Mutating a nanobody against a bacterial acyl-CoA thioester hydrolase

Target, a bacterial acyl-CoA thioester hydrolase: MTDTSTDLPGLDDFPARSRDKLRYGDTDRQGHVNNAVFSTLLETGRVELLYPGDGTTMSDEGAAWVIVRIELDLVGEITWPGSVDIGTRVAKVGRSSVTMQQGLFQDGRAVARATTVIVQMDDKTRGSRPLSEELAERFRALQG

Starting nanobody, numbered sequentially rather than by an antibody scheme: EVQLVESGGGLVQAGGSLRLSCVASGISLSNRFLAWYRQPPGNERDWVATISPRGPTYADSVKGRFTVSRDNAKNTLYLQMNSLEPEDTATYYCWDYSERIWGQGTLVTVSS

The two are predicted to dock like this:
């Protein structure tokens, strides 16, 4: 049981971290990053956790990940130029699903928080597919 | 500059043991999420084990034979590999989830 609601996760509270460089085209007329870009940045974090980029994957053969829920809190503005740090952790491992928690940070300041639920879907049947035991263990290893 | 450097690989007969080391510089390994992966010749890199503040987790293929640990004083992650099988032949890599970096790898060859 936690008895404090004032502790906000910082970037160091996330086991998996990514960084994405902002493009000038991401900005609006006022120089602020468009709200749609927040989703793209969060996707970078999820994709880099699921596919580290060297032939490894966190997926079962013949399956794909589908987002079924996103809860996003916009808590600050992102400005160009610069980069955004992205923290990703696993909050819950379900039978066919994984709940992820993410944070976006610019220069150490939180600018967004998100909770995302992804579901493993069989490529052929298009139905949900239970995680293999090993895949579920890999995700549980990343619970923070 | 953050670096991970693996060592301890080599040729060993089936049933033998090796201990791999991954020495970190530029970061402290204390309380980090770290992993060992391996890449068999001609194949994709496979997850072997993760160590976190909550403790270690292992792939089914290595449970009971491999032990991951860390030594904070030496800033080193270890993989103790016992009862080695030819199927364990691979280049072994350490991985840090927060910096998203790999080491260069260390080759383990298990002969029958």
């Amino acid at each position: 049981m936690t008895d404090t609601s004032t502790d906000l996760p910082g970037l160091d509270d996330f086991p998996a971290r990514s960084r994405d460089k902002l493009r000038y085209g991401d900005t609006d007329r006022q120089g602020h990053v468009n709200n749609a870009v927040f989703s793209t940045l969060l996707e970078t974090g999820r994709v880099e956790l699921l596919y580290p980029g060297d032939g490894t994957t966190m997926s079962d053969e013949g399956a794909a990940w589908v987002i079924v829920r996103i809860e996003l809190d916009l808590v600050g503005e992102i400005t160009w130029p610069g980069s955004v740090d992205i923290g990703t952790r696993v909050a819950k491992v379900g039978r066919s699903s994984v709940t992820m928690q993410q944070g976006l940070f610019q220069d150490g300041r939180a600018v967004a928080r998100a909770t995302t639920v992804i579901v493993q879907m069989d490529d052929k049947t298009r139905g949900s597919r239970p995680l293999s035991e090993e895949l579920a263990e890999r995700f549980r290893a990343l619970q923070g | 500059e953050v670096q991970l450097v693996e060592s301890g690989g080599g040729l060993v007969q089936a049933g033998g043991s090796l201990r791999l080391s991954c020495v970190a510089s530029g970061i402290s390994l204390s309380n980090r999420f770290l992993a060992w992966y391996r890449q068999p010749p001609g194949n994709e890199r496979d997850w072997v084990a993760t160590i976190s503040p909550r403790g270690p987790t292992y792939a089914d293929s290595v449970k009971g034979r491999f032990t991951v640990s860390r030594d904070n004083a030496k800033n080193t992650l270890y993989l103790q590999m016992n009862s080695l099988e030819p199927e364990d032949t691979a280049t072994y890599y350490c991985w840090d989830y927060s910096e998203r970096i790999w080491g260069q790898g260390t080759l383990v060859t298990v002969s029958s």

Every structure here is a prediction, and every binding outcome is computed from those structures rather than measured.

1. S52L, in CDR2 of the nanobody, scores far below the starting design, which serves as the reference. The original serine only grazes target A141, and with leucine the complex can no longer be modelled with confidence. A light contact need not mean spare room, and leucine may be too bulky here.

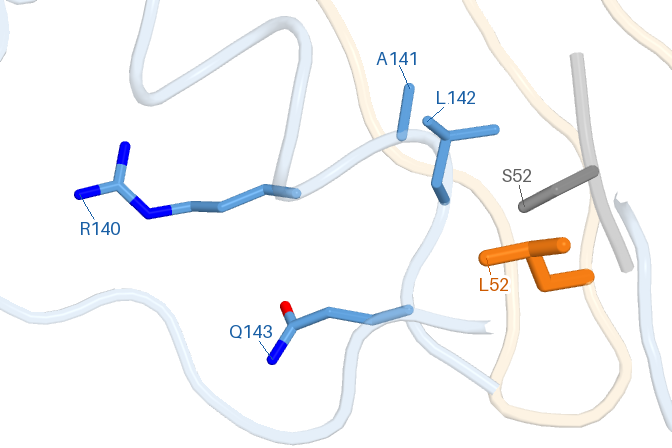
S52L beside target R140, A141, L142 and Q143, with the old side chain in gray, the new one in orange and target residues in blue. In every panel, a dashed line is a polar contact in that particular model; the text counts only contacts that most of the models share.

2. With R100S in CDR3, computed binding goes down sharply. The arginine rests against target R17 and E48, forming a salt bridge with the E48 side chain and a hydrogen bond to its backbone. Serine has neither the reach nor the charge for this, which probably explains why the variant has no reliable placement.

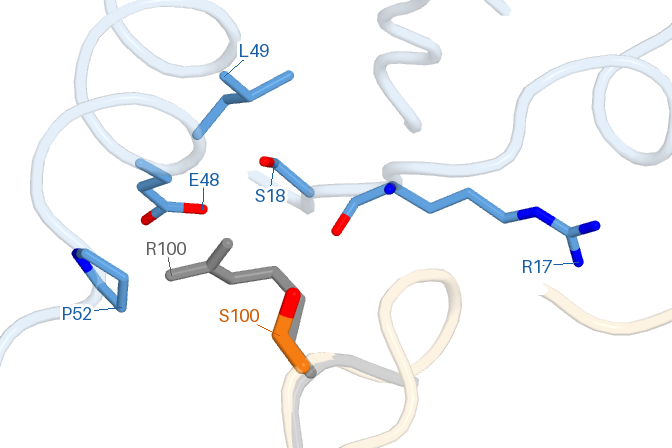
R100S, laid onto the reference pose, among target R17, E48, L49 and P52.

3. R100P, at the same position, underperforms badly in silico and yields no trustworthy complex. Proline cannot replace the salt bridge to target E48, and its ring may also constrain the CDR3 backbone.

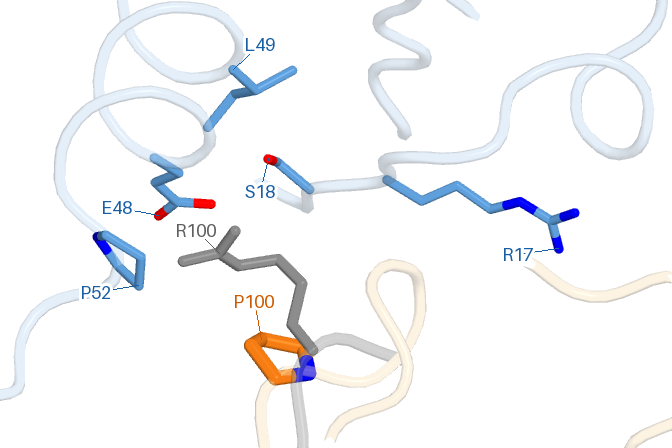
R100P, overlaid on the reference pose, with target R17, E48, L49 and P52.

4. The CDR2 mutation R54S is computed to be strongly unfavorable. In the reference, this arginine only brushes target R140 and Q143, yet the serine variant has no dependable binding pose. Such faint contacts do not explain so large a loss.

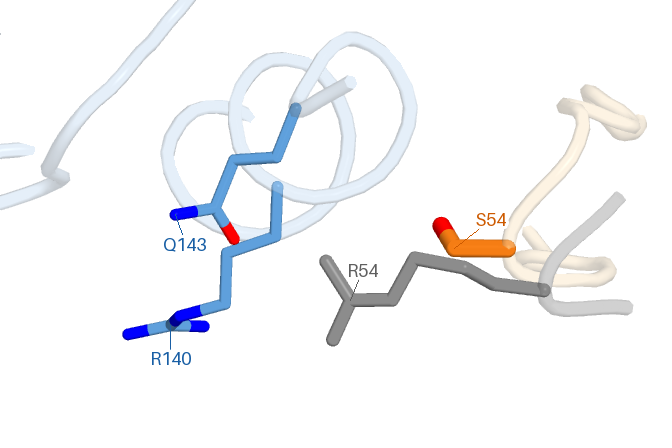
R54S near target R140 and Q143.

5. T50W, also in CDR2, scores far below the reference. Threonine sits against target A141, whereas the tryptophan variant cannot be placed with confidence. The large indole ring probably does not fit where the two surfaces already meet.

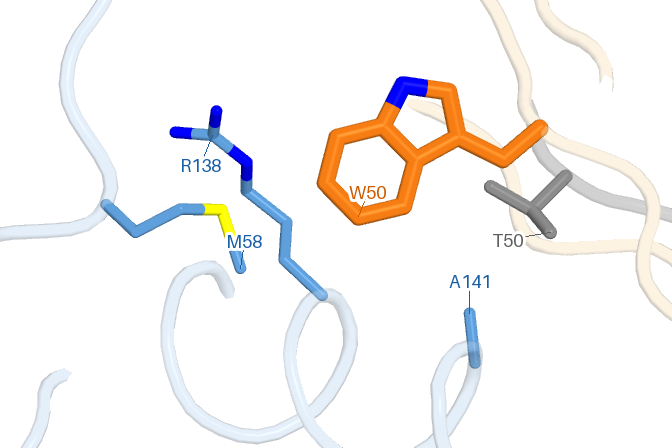
T50W with target M58, R138 and A141.

6. Computed binding goes down steeply with R100N in CDR3, and the pose becomes uncertain. Asparagine can donate hydrogen bonds, but it is short and neutral. Polarity alone seems a poor substitute for arginine's charge pairing with target E48 and its packing against target R17.

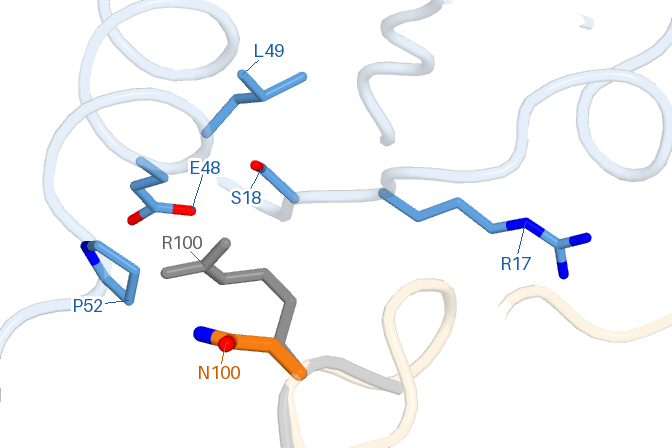
R100N, superimposed on the reference pose, near target R17, E48, L49 and P52.

7. In CDR1, F33I underperforms the reference by a wide margin in silico. Phenylalanine lies against target P15 and L142, and no convincing complex emerges with isoleucine. Keeping the position hydrophobic is evidently not enough, and the β-branched shape may fit poorly.

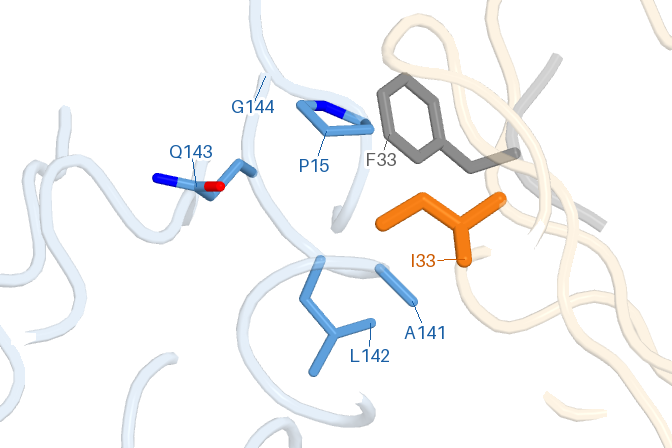
F33I beside target P15, A141 and L142.

8. F33S, at the same site, scores above the reference and is carried forward. Serine gives up the ring's packing and only skims target P15, A141 and L142. Elsewhere, nanobody R54 now settles against target Q143, while nanobody T57 loses its packing with target A141. A small residue may let the neighboring loops seat differently, in a way that isoleucine does not.

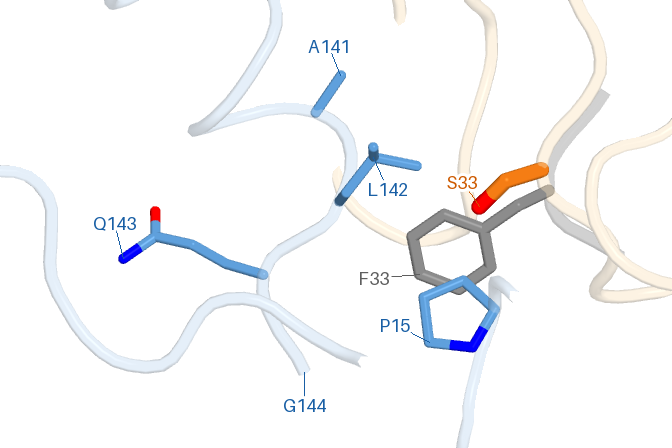
F33S beside target P15, A141 and L142.

9. Made on the new reference, S52A in CDR2 is computed to be unfavorable. In this background the serine hydrogen bonds to the backbone of target A141. Alanine still touches that residue but has no hydroxyl, so the missing bond is the likely cost.

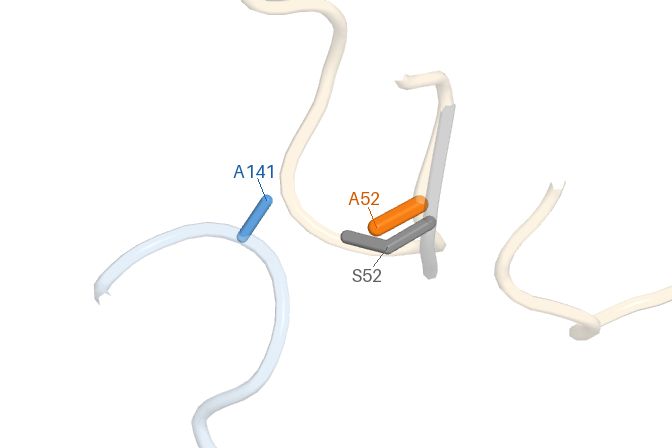
S52A next to target A141.

10. With S98A in CDR3, computed binding goes up, and the reference now carries F33S and S98A. Both serine and alanine make a backbone-to-backbone hydrogen bond with target P15 and lean on target R17. The hydroxyl appears dispensable here, although the unchanged contacts do not reveal why removing it helps.

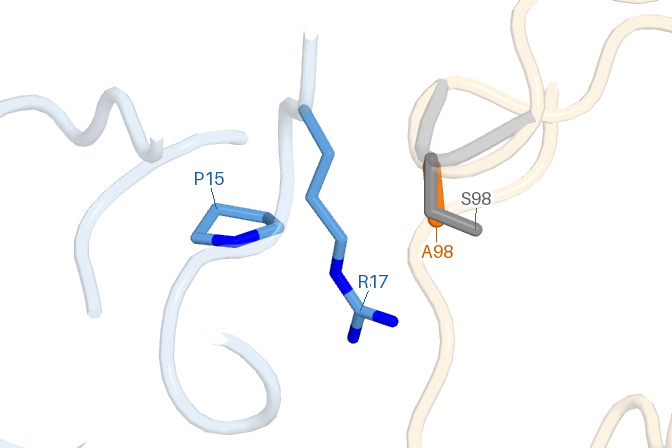
S98A with target P15 and R17.

11. The CDR2 variant P56T scores about level with the reference and is not kept. Neither proline nor threonine makes lasting contact with the target, which is consistent with the lack of effect.

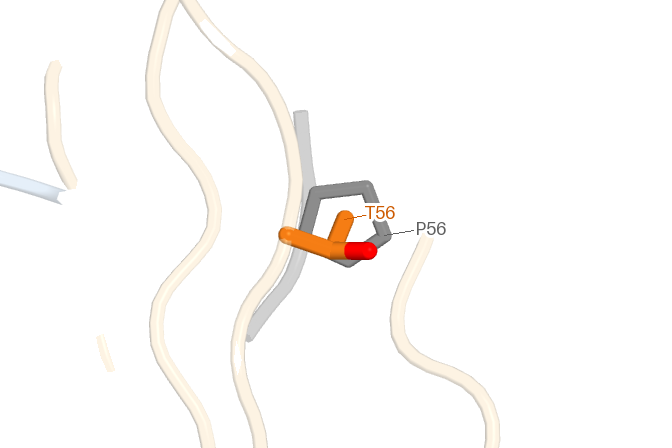
P56T, with no target residue close enough to be drawn.

12. Y97F in CDR3 leaves computed binding essentially unchanged, so tyrosine stays. Either residue contacts target L142 and hydrogen bonds through its backbone to the backbone of target R17, and phenylalanine also meets target A16. The ring and main chain seem to do the work, with little help from the hydroxyl.

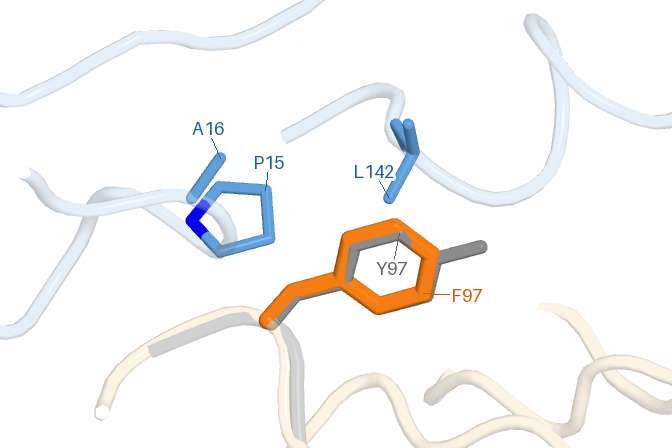
Y97F among target P15, A16 and L142.

13. R32F in CDR1 is computed to be highly unfavorable. The arginine lies near target R17, another positive charge, and phenylalanine replaces that apparent repulsion with packing against the same residue. These contacts do not account for the drop. The arginine may support the loop's shape, so a like-charge pair is not automatically a flaw to repair.

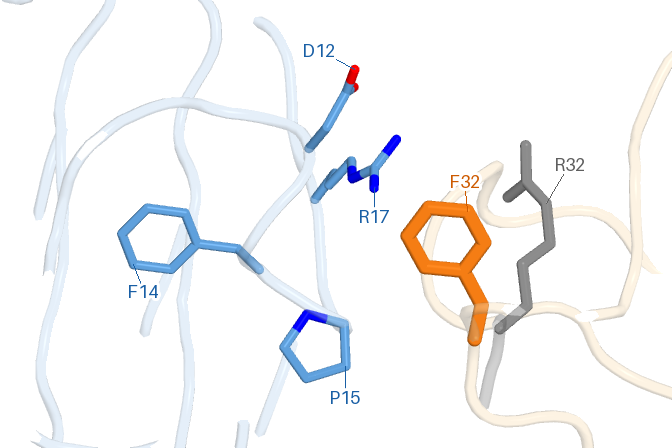
R32F near target D12, F14, P15 and R17.

14. Back in CDR3, R100I scores far below the reference. Here the arginine contacts target R17, forms its salt bridge with target E48, and hydrogen bonds to the backbones of target E48 and P52. Isoleucine offers only a nonpolar surface, and its variant has no reliable pose. Together with the serine, proline and asparagine variants, this suggests a need for a long, positively charged side chain.

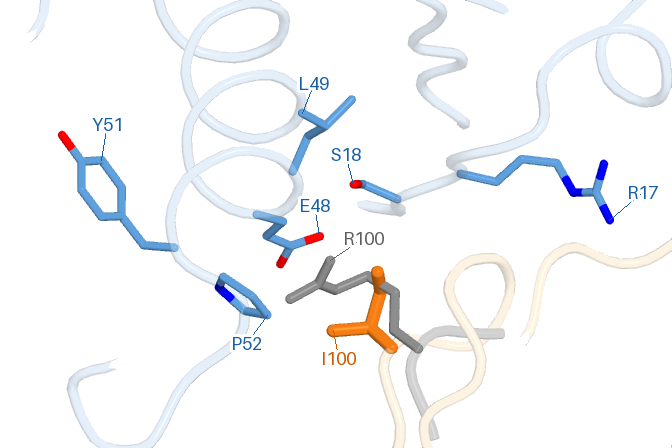
R100I, laid onto the reference pose, with target R17, E48, Y51 and P52.

15. R54L in CDR2 sends computed binding sharply down. In the current reference, arginine hydrogen bonds to the backbone of target R140 and to target Q143, against which it also rests. Leucine preserves the packing but loses the hydrogen bonds. Since serine also fares poorly, the position probably needs both reach and a hydrogen-bonding tip.

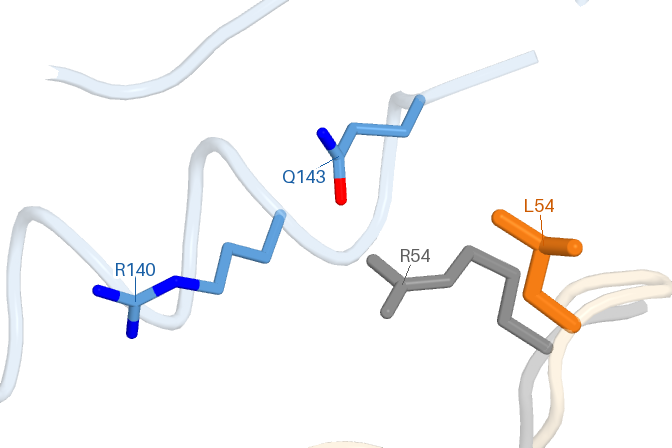
R54L near target R140 and Q143.

16. T57V in CDR2 outperforms the reference in silico and joins F33S and S98A. Threonine makes only glancing contact with target E137 and A141, while valine fits snugly against both. Exchanging a hydroxyl for a methyl keeps the shape and plausibly suits the alanine methyl and the carbon stem of the glutamate. Elsewhere, nanobody Y97 gains packing with target A16, and nanobody W102 loses a hydrogen bond to target D54.

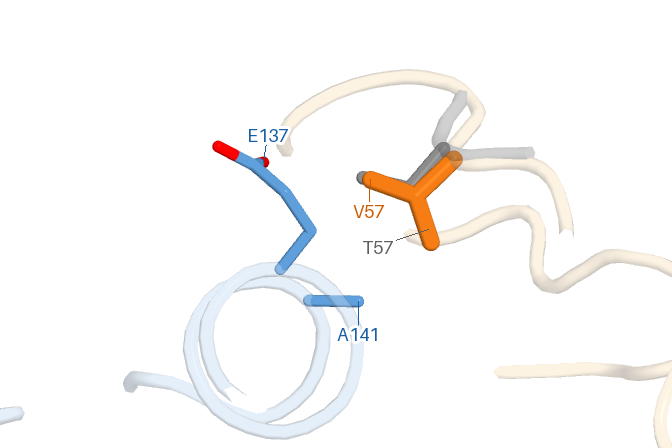
T57V beside target E137 and A141.

17. S52T in CDR2 performs on a par with the reference in silico and is not adopted. Threonine retains the hydrogen bond to the backbone of target A141 and adds packing there, while nanobody T50 loses its own packing with that residue. In the framework, Y37 gains contact with target G55, E44 shifts from target G55 to T56, and R45 gains a backbone-to-backbone hydrogen bond with target T56. Set beside leucine and alanine, this result suggests that the position favors a small side chain with a hydroxyl.

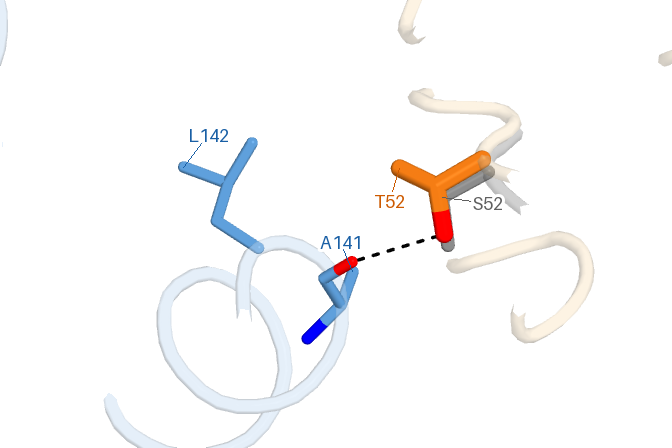
S52T with target A141 and L142.

The best design overall is variant 16, which combines F33S, T57V and S98A and scores far above the starting nanobody in predicted binding.

Its sequence: EVQLVESGGGLVQAGGSLRLSCVASGISLSNRSLAWYRQPPGNERDWVATISPRGPVYADSVKGRFTVSRDNAKNTLYLQMNSLEPEDTATYYCWDYAERIWGQGTLVTVSS

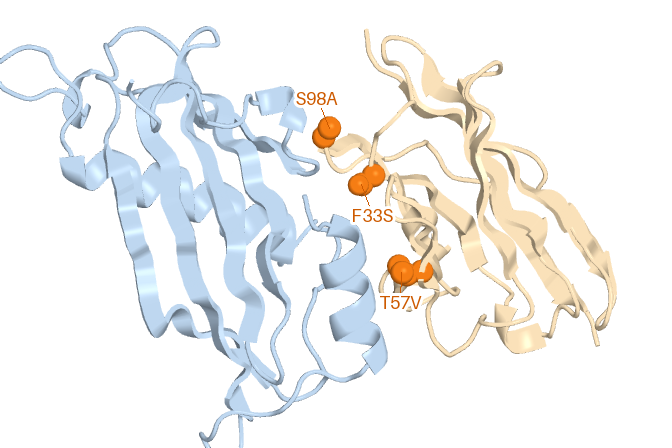
The whole final complex, with the target in pale blue, the nanobody in pale orange and the side chains changed by F33S, T57V and S98A as orange spheres.

The predictions favor a binder whose CDR3 holds target E48 with an arginine at position 100 and pairs its backbone with target P15 and R17. Position 97 does equally well with tyrosine or phenylalanine against target L142, and position 98 does better with alanine than serine. In CDR2, which faces the target stretch from E137 to Q143, they favor serine or threonine at 52 to bond with the target backbone, arginine at 54 to reach target R140 and Q143, and the compact, nonpolar valine at 57. In CDR1, they prefer a small serine at 33 and the original arginine at 32, for reasons the contacts leave unclear.

The framework also takes part in the modelled interface. Nanobody R45 forms a salt bridge with target D54, nanobody W47 lies against target E134 and R138, and nanobody Y37 hydrogen bonds to target R138, though no variant tests these positions.

The predictions argue against adding bulk near target A141, as with tryptophan at nanobody position 50 or leucine at 52, and against removing the hydroxyl at 52. They also disfavor isoleucine at 33 and every replacement tried for the arginines at 32, 54 and 100.